# Side-chain changes in a minibinder against a DUF7508 domain-containing protein

## The starting design and how it sits

The starting design is a helical, 76-residue minibinder directed at a bacterial DUF7508 domain-containing protein, possibly at just one domain of it. All structures and binding outcomes described here are computed predictions, and none comes from an assay.

Target sequence: MPIRKPWISFDPSQLRRLPAALGVYELGDEEGNVIYIGCAGGRDAFGLRGRIAHHFDPAQESNPVIRERARLYRYEVNSSYMTRWSELLTLYREEHGRLPEGNEAAPGELPPLGRFHWTRQG

Starting design: GKREIVRELIDLVENGGLNEVEKEIVLYRLAQPFLELVRENLSPEEAEREWAAFERAGDEGNYDGMIALAKEVLKQ

Binder helix 2 runs along the target. Its V21 and I25 rest on target P12, Y28 lies against target L15, F46, R49 and A53, and R29 forms a salt bridge with target D57. Further along, binder Q32, L35 and R39 meet the target loop bearing G42, R43 and A45. Target F46 is surrounded by binder Y28, A31, W51, F54, E55 and M66, and binder D59 pairs with target R49.

Mutations always refer to the binder. Each variant is built on and compared with the parent sequence, the best design up to that point.

## The target loop around F46 and the supporting helices

Here E55R is examined, replacing a helix 3 glutamate that packs against target F46. Predicted binding is greatly diminished, and the variant has no reliable bound arrangement. Reversing the charge may be costly near a site that already carries target R16, R43 and R49.

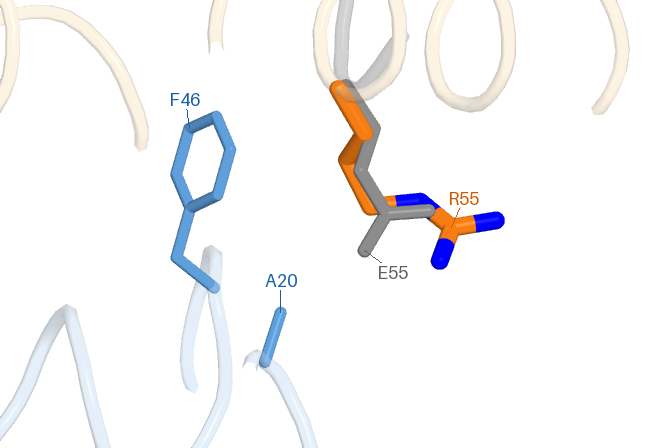
E55R, laid onto the parent's pose near target A20 and F46, with the old side chain gray, the new one orange and target residues blue. In every panel, a dashed line is a polar contact in that particular model; the description keeps to bonds found in a majority of the models.

L35F enlarges a helix 2 leucine that rests on target A45. In this variant, predicted recognition is far poorer than in the parent sequence. The complex cannot be placed with confidence, possibly because the rigid ring fits badly in these surroundings.

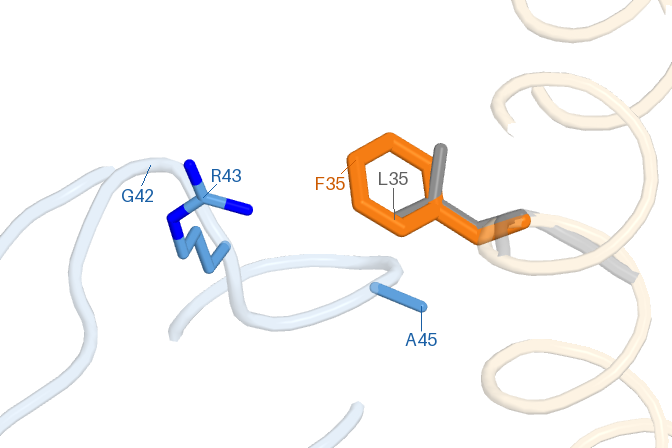
L35F, laid onto the parent's pose, with target G42, R43 and A45.

V13L+L35F+G58A combines that mutation with changes at V13, which makes no stable target contact from helix 1, and G58, which only grazes target R16, F46 and R49 from helix 3. Applied to the parent sequence, the set favors predicted binding and is carried forward. Binder F35 now lies against target R43 and A45, A58 meets target F46, and L13 stays clear of the target. The contacts of binder V21 with target S13 and binder M66 with target F46 disappear. Alanine may steady the helix while filling space beside the target's ring, but no single mutation can be credited. The effect of F35 evidently depends on the rest of the sequence.

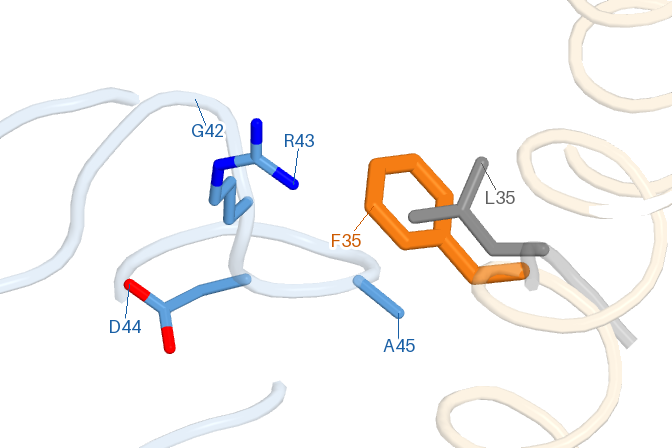
L35F beside target G42, R43, D44 and A45.

Next, E46K reverses the charge of a helix 3 residue with no lasting target contact. Modelled binding is enhanced, and this variant becomes the parent sequence. The lysine does not engage the target either, although binder D59 gains a backbone hydrogen bond with target R16. Any benefit is probably indirect, perhaps through charge balance on a glutamate-rich helix.

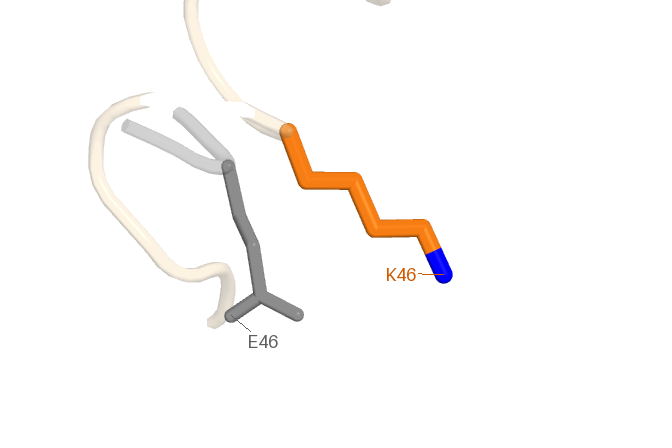
E46K, with no target residue near enough to draw.

Q32M+F35M+E55P alters the glutamine that hydrogen-bonds to the backbone of target R43 and A45, the ring lying on those residues, and the glutamate against target F46. Predicted recognition is far poorer than in the parent sequence, with no dependable binding geometry. Methionine cannot reproduce the glutamine's hydrogen bonds and proline may distort helix 3, but their effects are not separated.

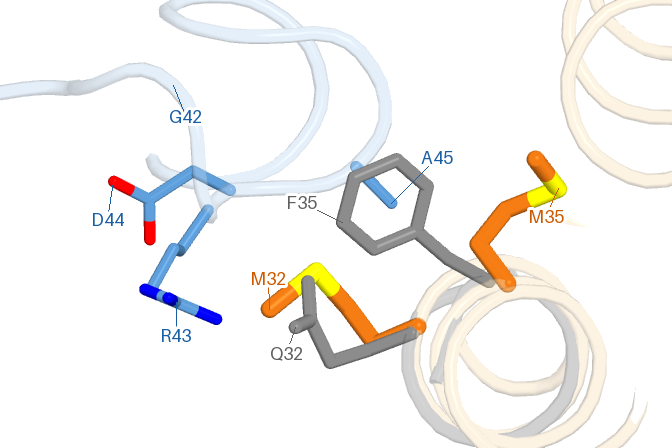
Q32M and F35M, laid onto the parent's pose, with target G42, R43, D44 and A45.

## The contact faces of helices 2 and 3

Y28Q replaces the tyrosine that spans target L15, F46, R49 and A53 and, in the current parent, hydrogen-bonds to R49. The mutation disfavors predicted binding. Glutamine reaches only target R49 and A53, and binder D59 loses its bonds to target R16 and R49. Added packing of binder V21 on target S13 and binder R29 on target D57 does not compensate. The broad aromatic ring appears necessary to cover this patch.

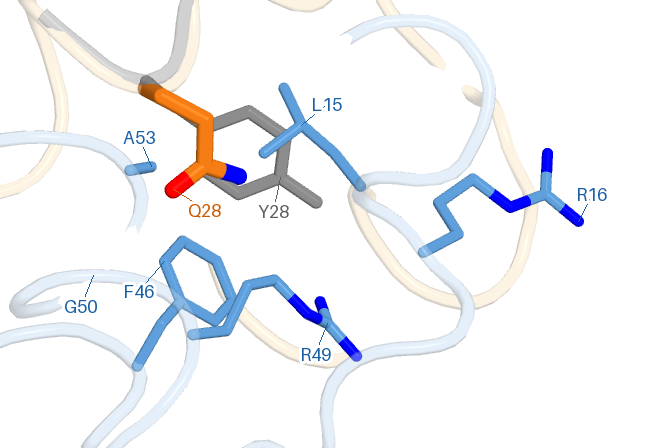
Y28Q among target L15, R16, F46, R49, G50 and A53.

Here E24D+R39E+E55Q is examined. Binder E24 only brushes target P12, L15 and R16, R39 sits near the like charge of target R43, and E55 lies on target F46. Computed binding is greatly diminished. Binder D24 forms a salt bridge with target R16, E39 finds no steady partner, and Q55 stays on target F46. Some packing is added along helix 2, but binder F35 leaves target A45 and binder D59 loses its hydrogen bond with target R16. A new ion pair and the removal of a likely repulsion thus do not guarantee a better prediction.

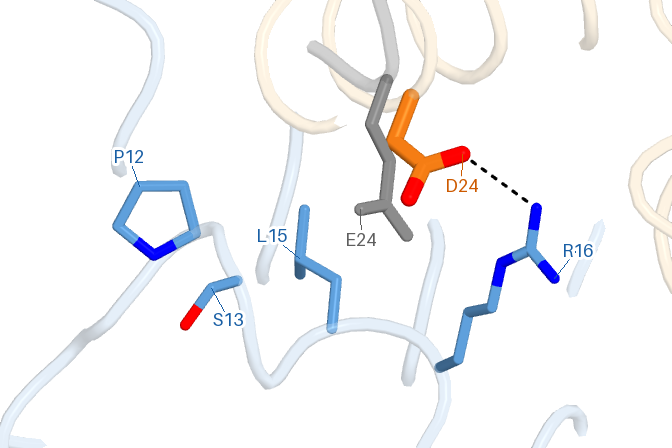
E24D with target P12, S13, L15 and R16.

A31V adds two methyl groups to a helix 2 alanine directly against target F46. In this variant, predicted recognition is far poorer than in the parent sequence, and no convincing complex forms. The branched side chain probably crowds the space that the target's ring occupies.

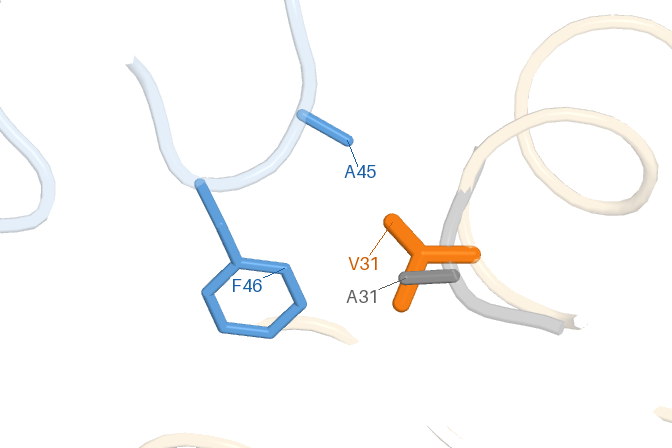
A31V next to target A45 and F46.

E55I puts a hydrophobic residue in place of the glutamate on target F46. Applied to the parent sequence, it strongly disfavors predicted binding and leaves the binder's placement uncertain. A nonpolar side chain might seem suited to a phenyl ring, but the loss of charge, the branching near the backbone, or both apparently outweigh that.

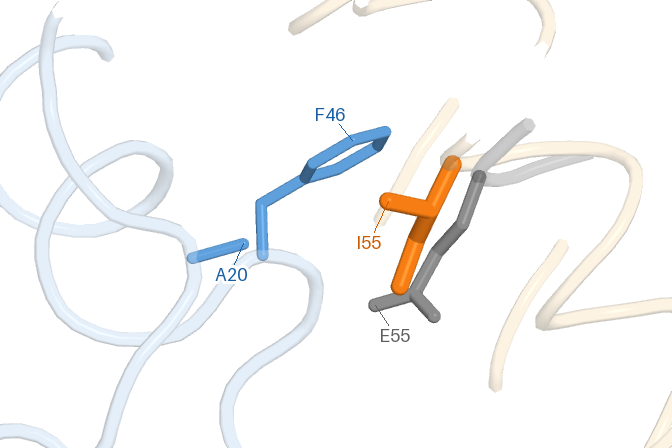
E55I near target A20 and F46.

E55Q is now examined alone, exchanging the same glutamate for its neutral amide. Predicted binding is diminished, though less than in the triple variant that contained it. Glutamine still packs against target F46, while binder D59 loses its hydrogen bond with target R16. Together with the arginine and isoleucine results, this suggests that glutamate's shape and negative charge both matter, although it forms no salt bridge with the target.

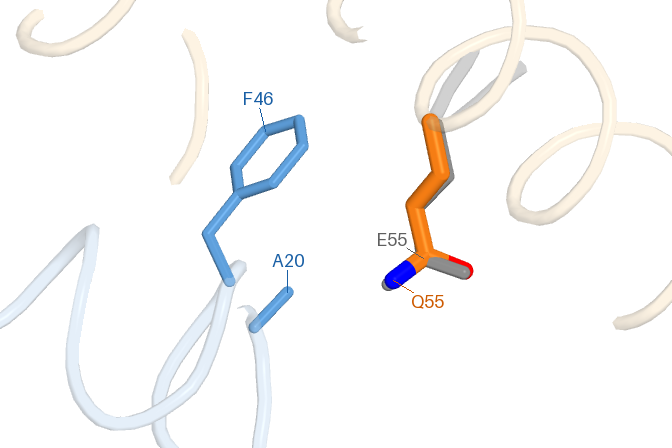
E55Q near target A20 and F46.

I25V shortens the helix 2 side chain resting on target P12. Modelled recognition is poorer than in the parent sequence. Valine only skims target P12 and D57. Binder Q32 gains packing on target A45, and the bond between binder D59 and target R16 is lost. Isoleucine's extra carbon probably supplies the reach needed to meet the proline ring.

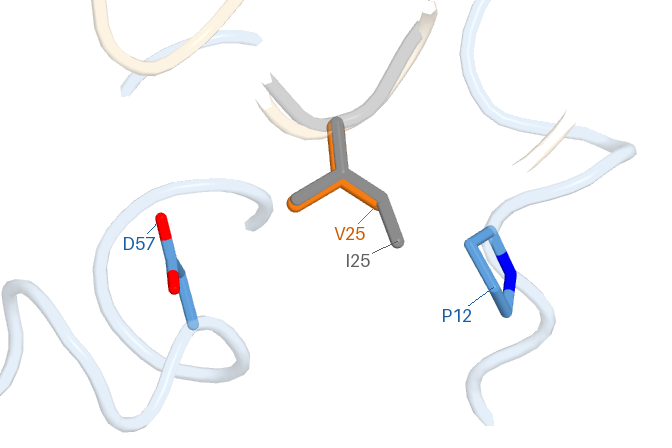
I25V with target P12 and D57.

R29Y replaces the arginine that pairs with target D57 and lies along target Q60. It strongly disfavors predicted binding, and no trustworthy pose emerges. Tyrosine cannot form the salt bridge, which is the likeliest cause, though its stiff ring may also fit poorly.

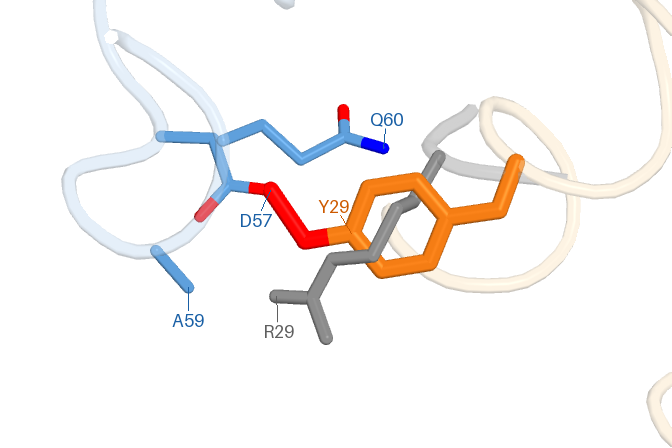
R29Y with target D57, A59 and Q60.

Here E24Q+Y28A+D59N is examined. It changes the glutamate grazing target P12, L15 and R16, the tyrosine spanning target L15, F46, R49 and A53, and the aspartate bonded to target R16 and R49. Predicted binding is greatly diminished, with no well-defined complex. Losing the ring is a plausible cause given Y28Q, but removing two negative charges near target arginines may also contribute.

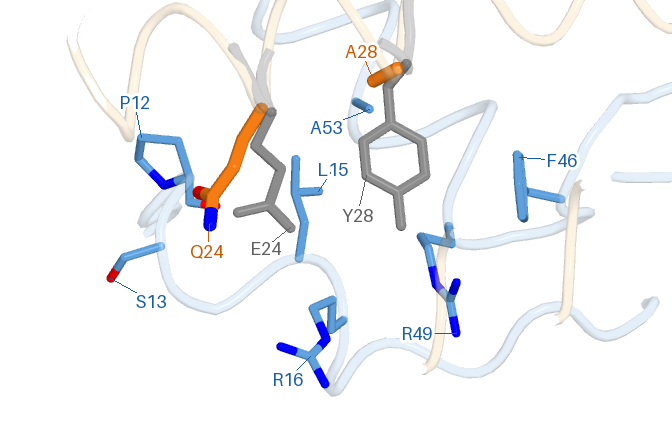
Y28A and E24Q, laid onto the parent's pose, with target P12, S13, L15, R16, F46, R49 and A53.

## Positions outside the contact surface

E36P places proline in helix 2, at a position with no stable target contact. Predicted recognition is improved over the parent sequence, and the mutation is carried forward. Proline does not engage the target, but binder I25 gains packing on target D57. The hydrogen bonds from binder Q32 to target R43 and from binder D59 to target R16 are lost, so neither seems essential. Proline may subtly reshape the helix, though the contacts do not explain the gain.

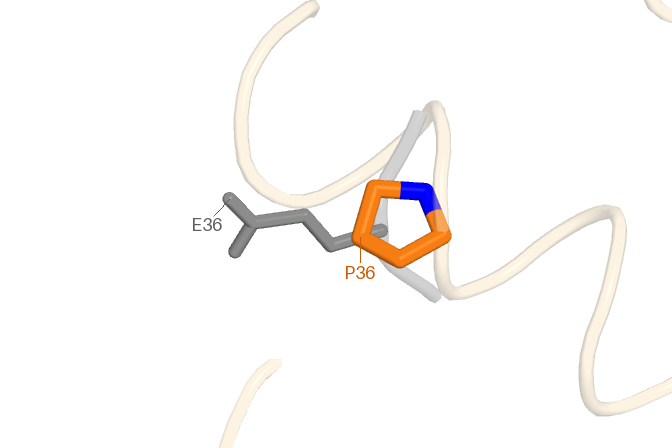
E36P, with no target residue close enough to show.

G1S+L9I+N19D changes the N-terminus, a helix 1 residue and a loop residue, none in steady contact with the target. The set is roughly binding-neutral in the prediction and is not retained. The new side chains also stay out of the interface, consistent with modest changes being tolerated there.

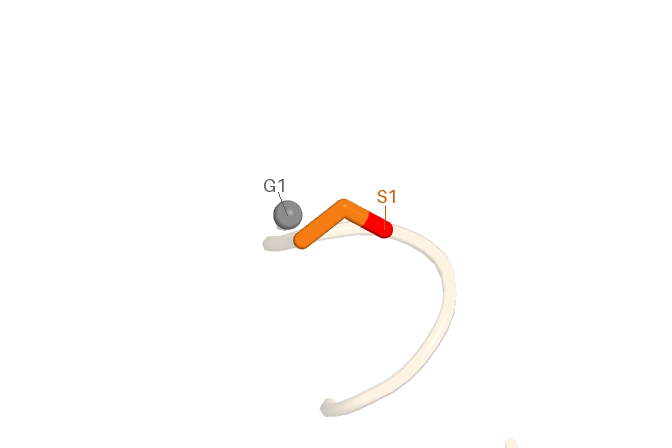
G1S, with no target residue within drawing range.

Here V73F is examined, at a helix 4 position that does not engage the target. Computed binding is essentially unaffected, and the parent sequence stands. The larger ring finds no target partner, so its added hydrophobic surface offers the interface nothing evident.

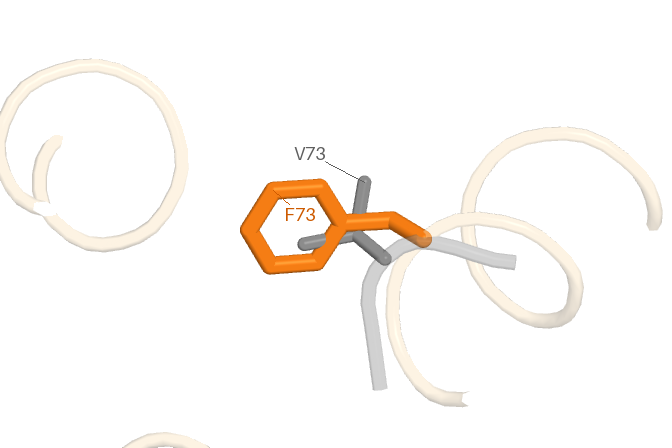
V73F, with no target residue near enough to draw.

K23I replaces a helix 2 lysine that has no lasting target contact. Predicted recognition is poorer than in the parent sequence. Isoleucine makes no such contact either, and binder I25 loses its packing on target D57. A branched, nonpolar residue may shift this part of the helix.

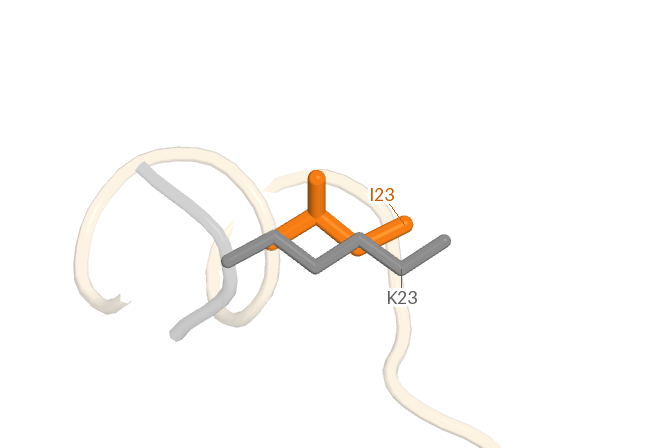
K23I, with no target residue close enough to show.

E50F replaces a helix 3 glutamate that is likewise outside the interface. It strongly disfavors predicted binding. The ring does not engage the target, binder E24 gains packing on target R16, and binder I25 loses target D57. These small shifts do not account for so large a drop, which may reflect disturbed packing within the binder.

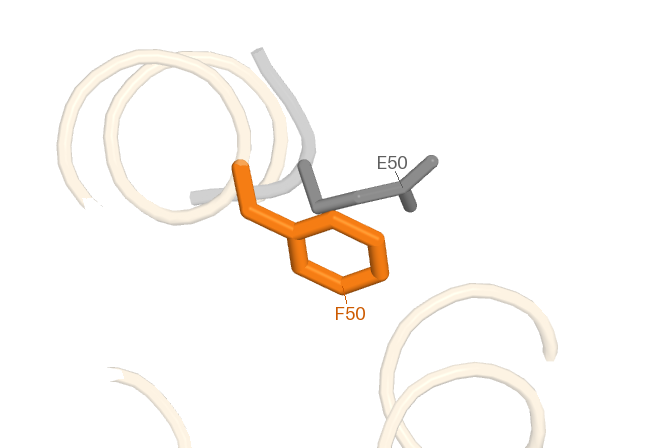
E50F, with no target residue within drawing range.

## What the target wants from a binder

The best design carries V13L+L35F+E36P+E46K+G58A. Its predicted binding is far better than that of the starting design, and its interface is modelled with confidence.

Final design: GKREIVRELIDLLENGGLNEVEKEIVLYRLAQPFFPLVRENLSPEKAEREWAAFERAADEGNYDGMIALAKEVLKQ

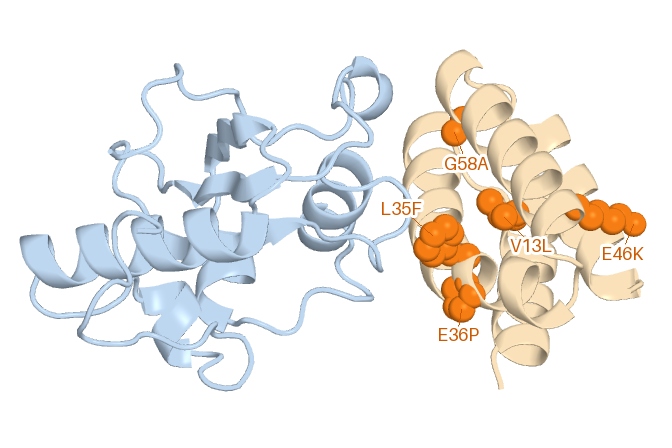
The whole final complex, with the target pale blue, the binder pale orange and side chains that differ from the start as orange spheres.

The predictions favor a close-fitting enclosure for target F46, built from binder Y28, A31, W51, F54, E55 and A58. Position 28 is best served by a broad ring that can also hydrogen-bond to target R49, position 31 by a small side chain, and position 55 by glutamate. Binder W51, F54 and V21 are never varied, so the case for them rests on contacts alone.

Around that center, the predictions favor isoleucine at binder position 25 to reach target P12, arginine at 29 to pair with target D57, and an aspartate at 59 facing target R49, though that residue is never changed alone. Binder F35 covers target R43 and A45, but is favored only in the company of L13 and A58. Binder P36 and K46 appear to help indirectly.

The changes to avoid, by these predictions, are crowding binder position 31, shrinking 25 or 28, and removing the charge at 29 or 55. Hydrophobic replacements for binder K23 and E50 are also disfavored, even though neither residue steadily touches the target.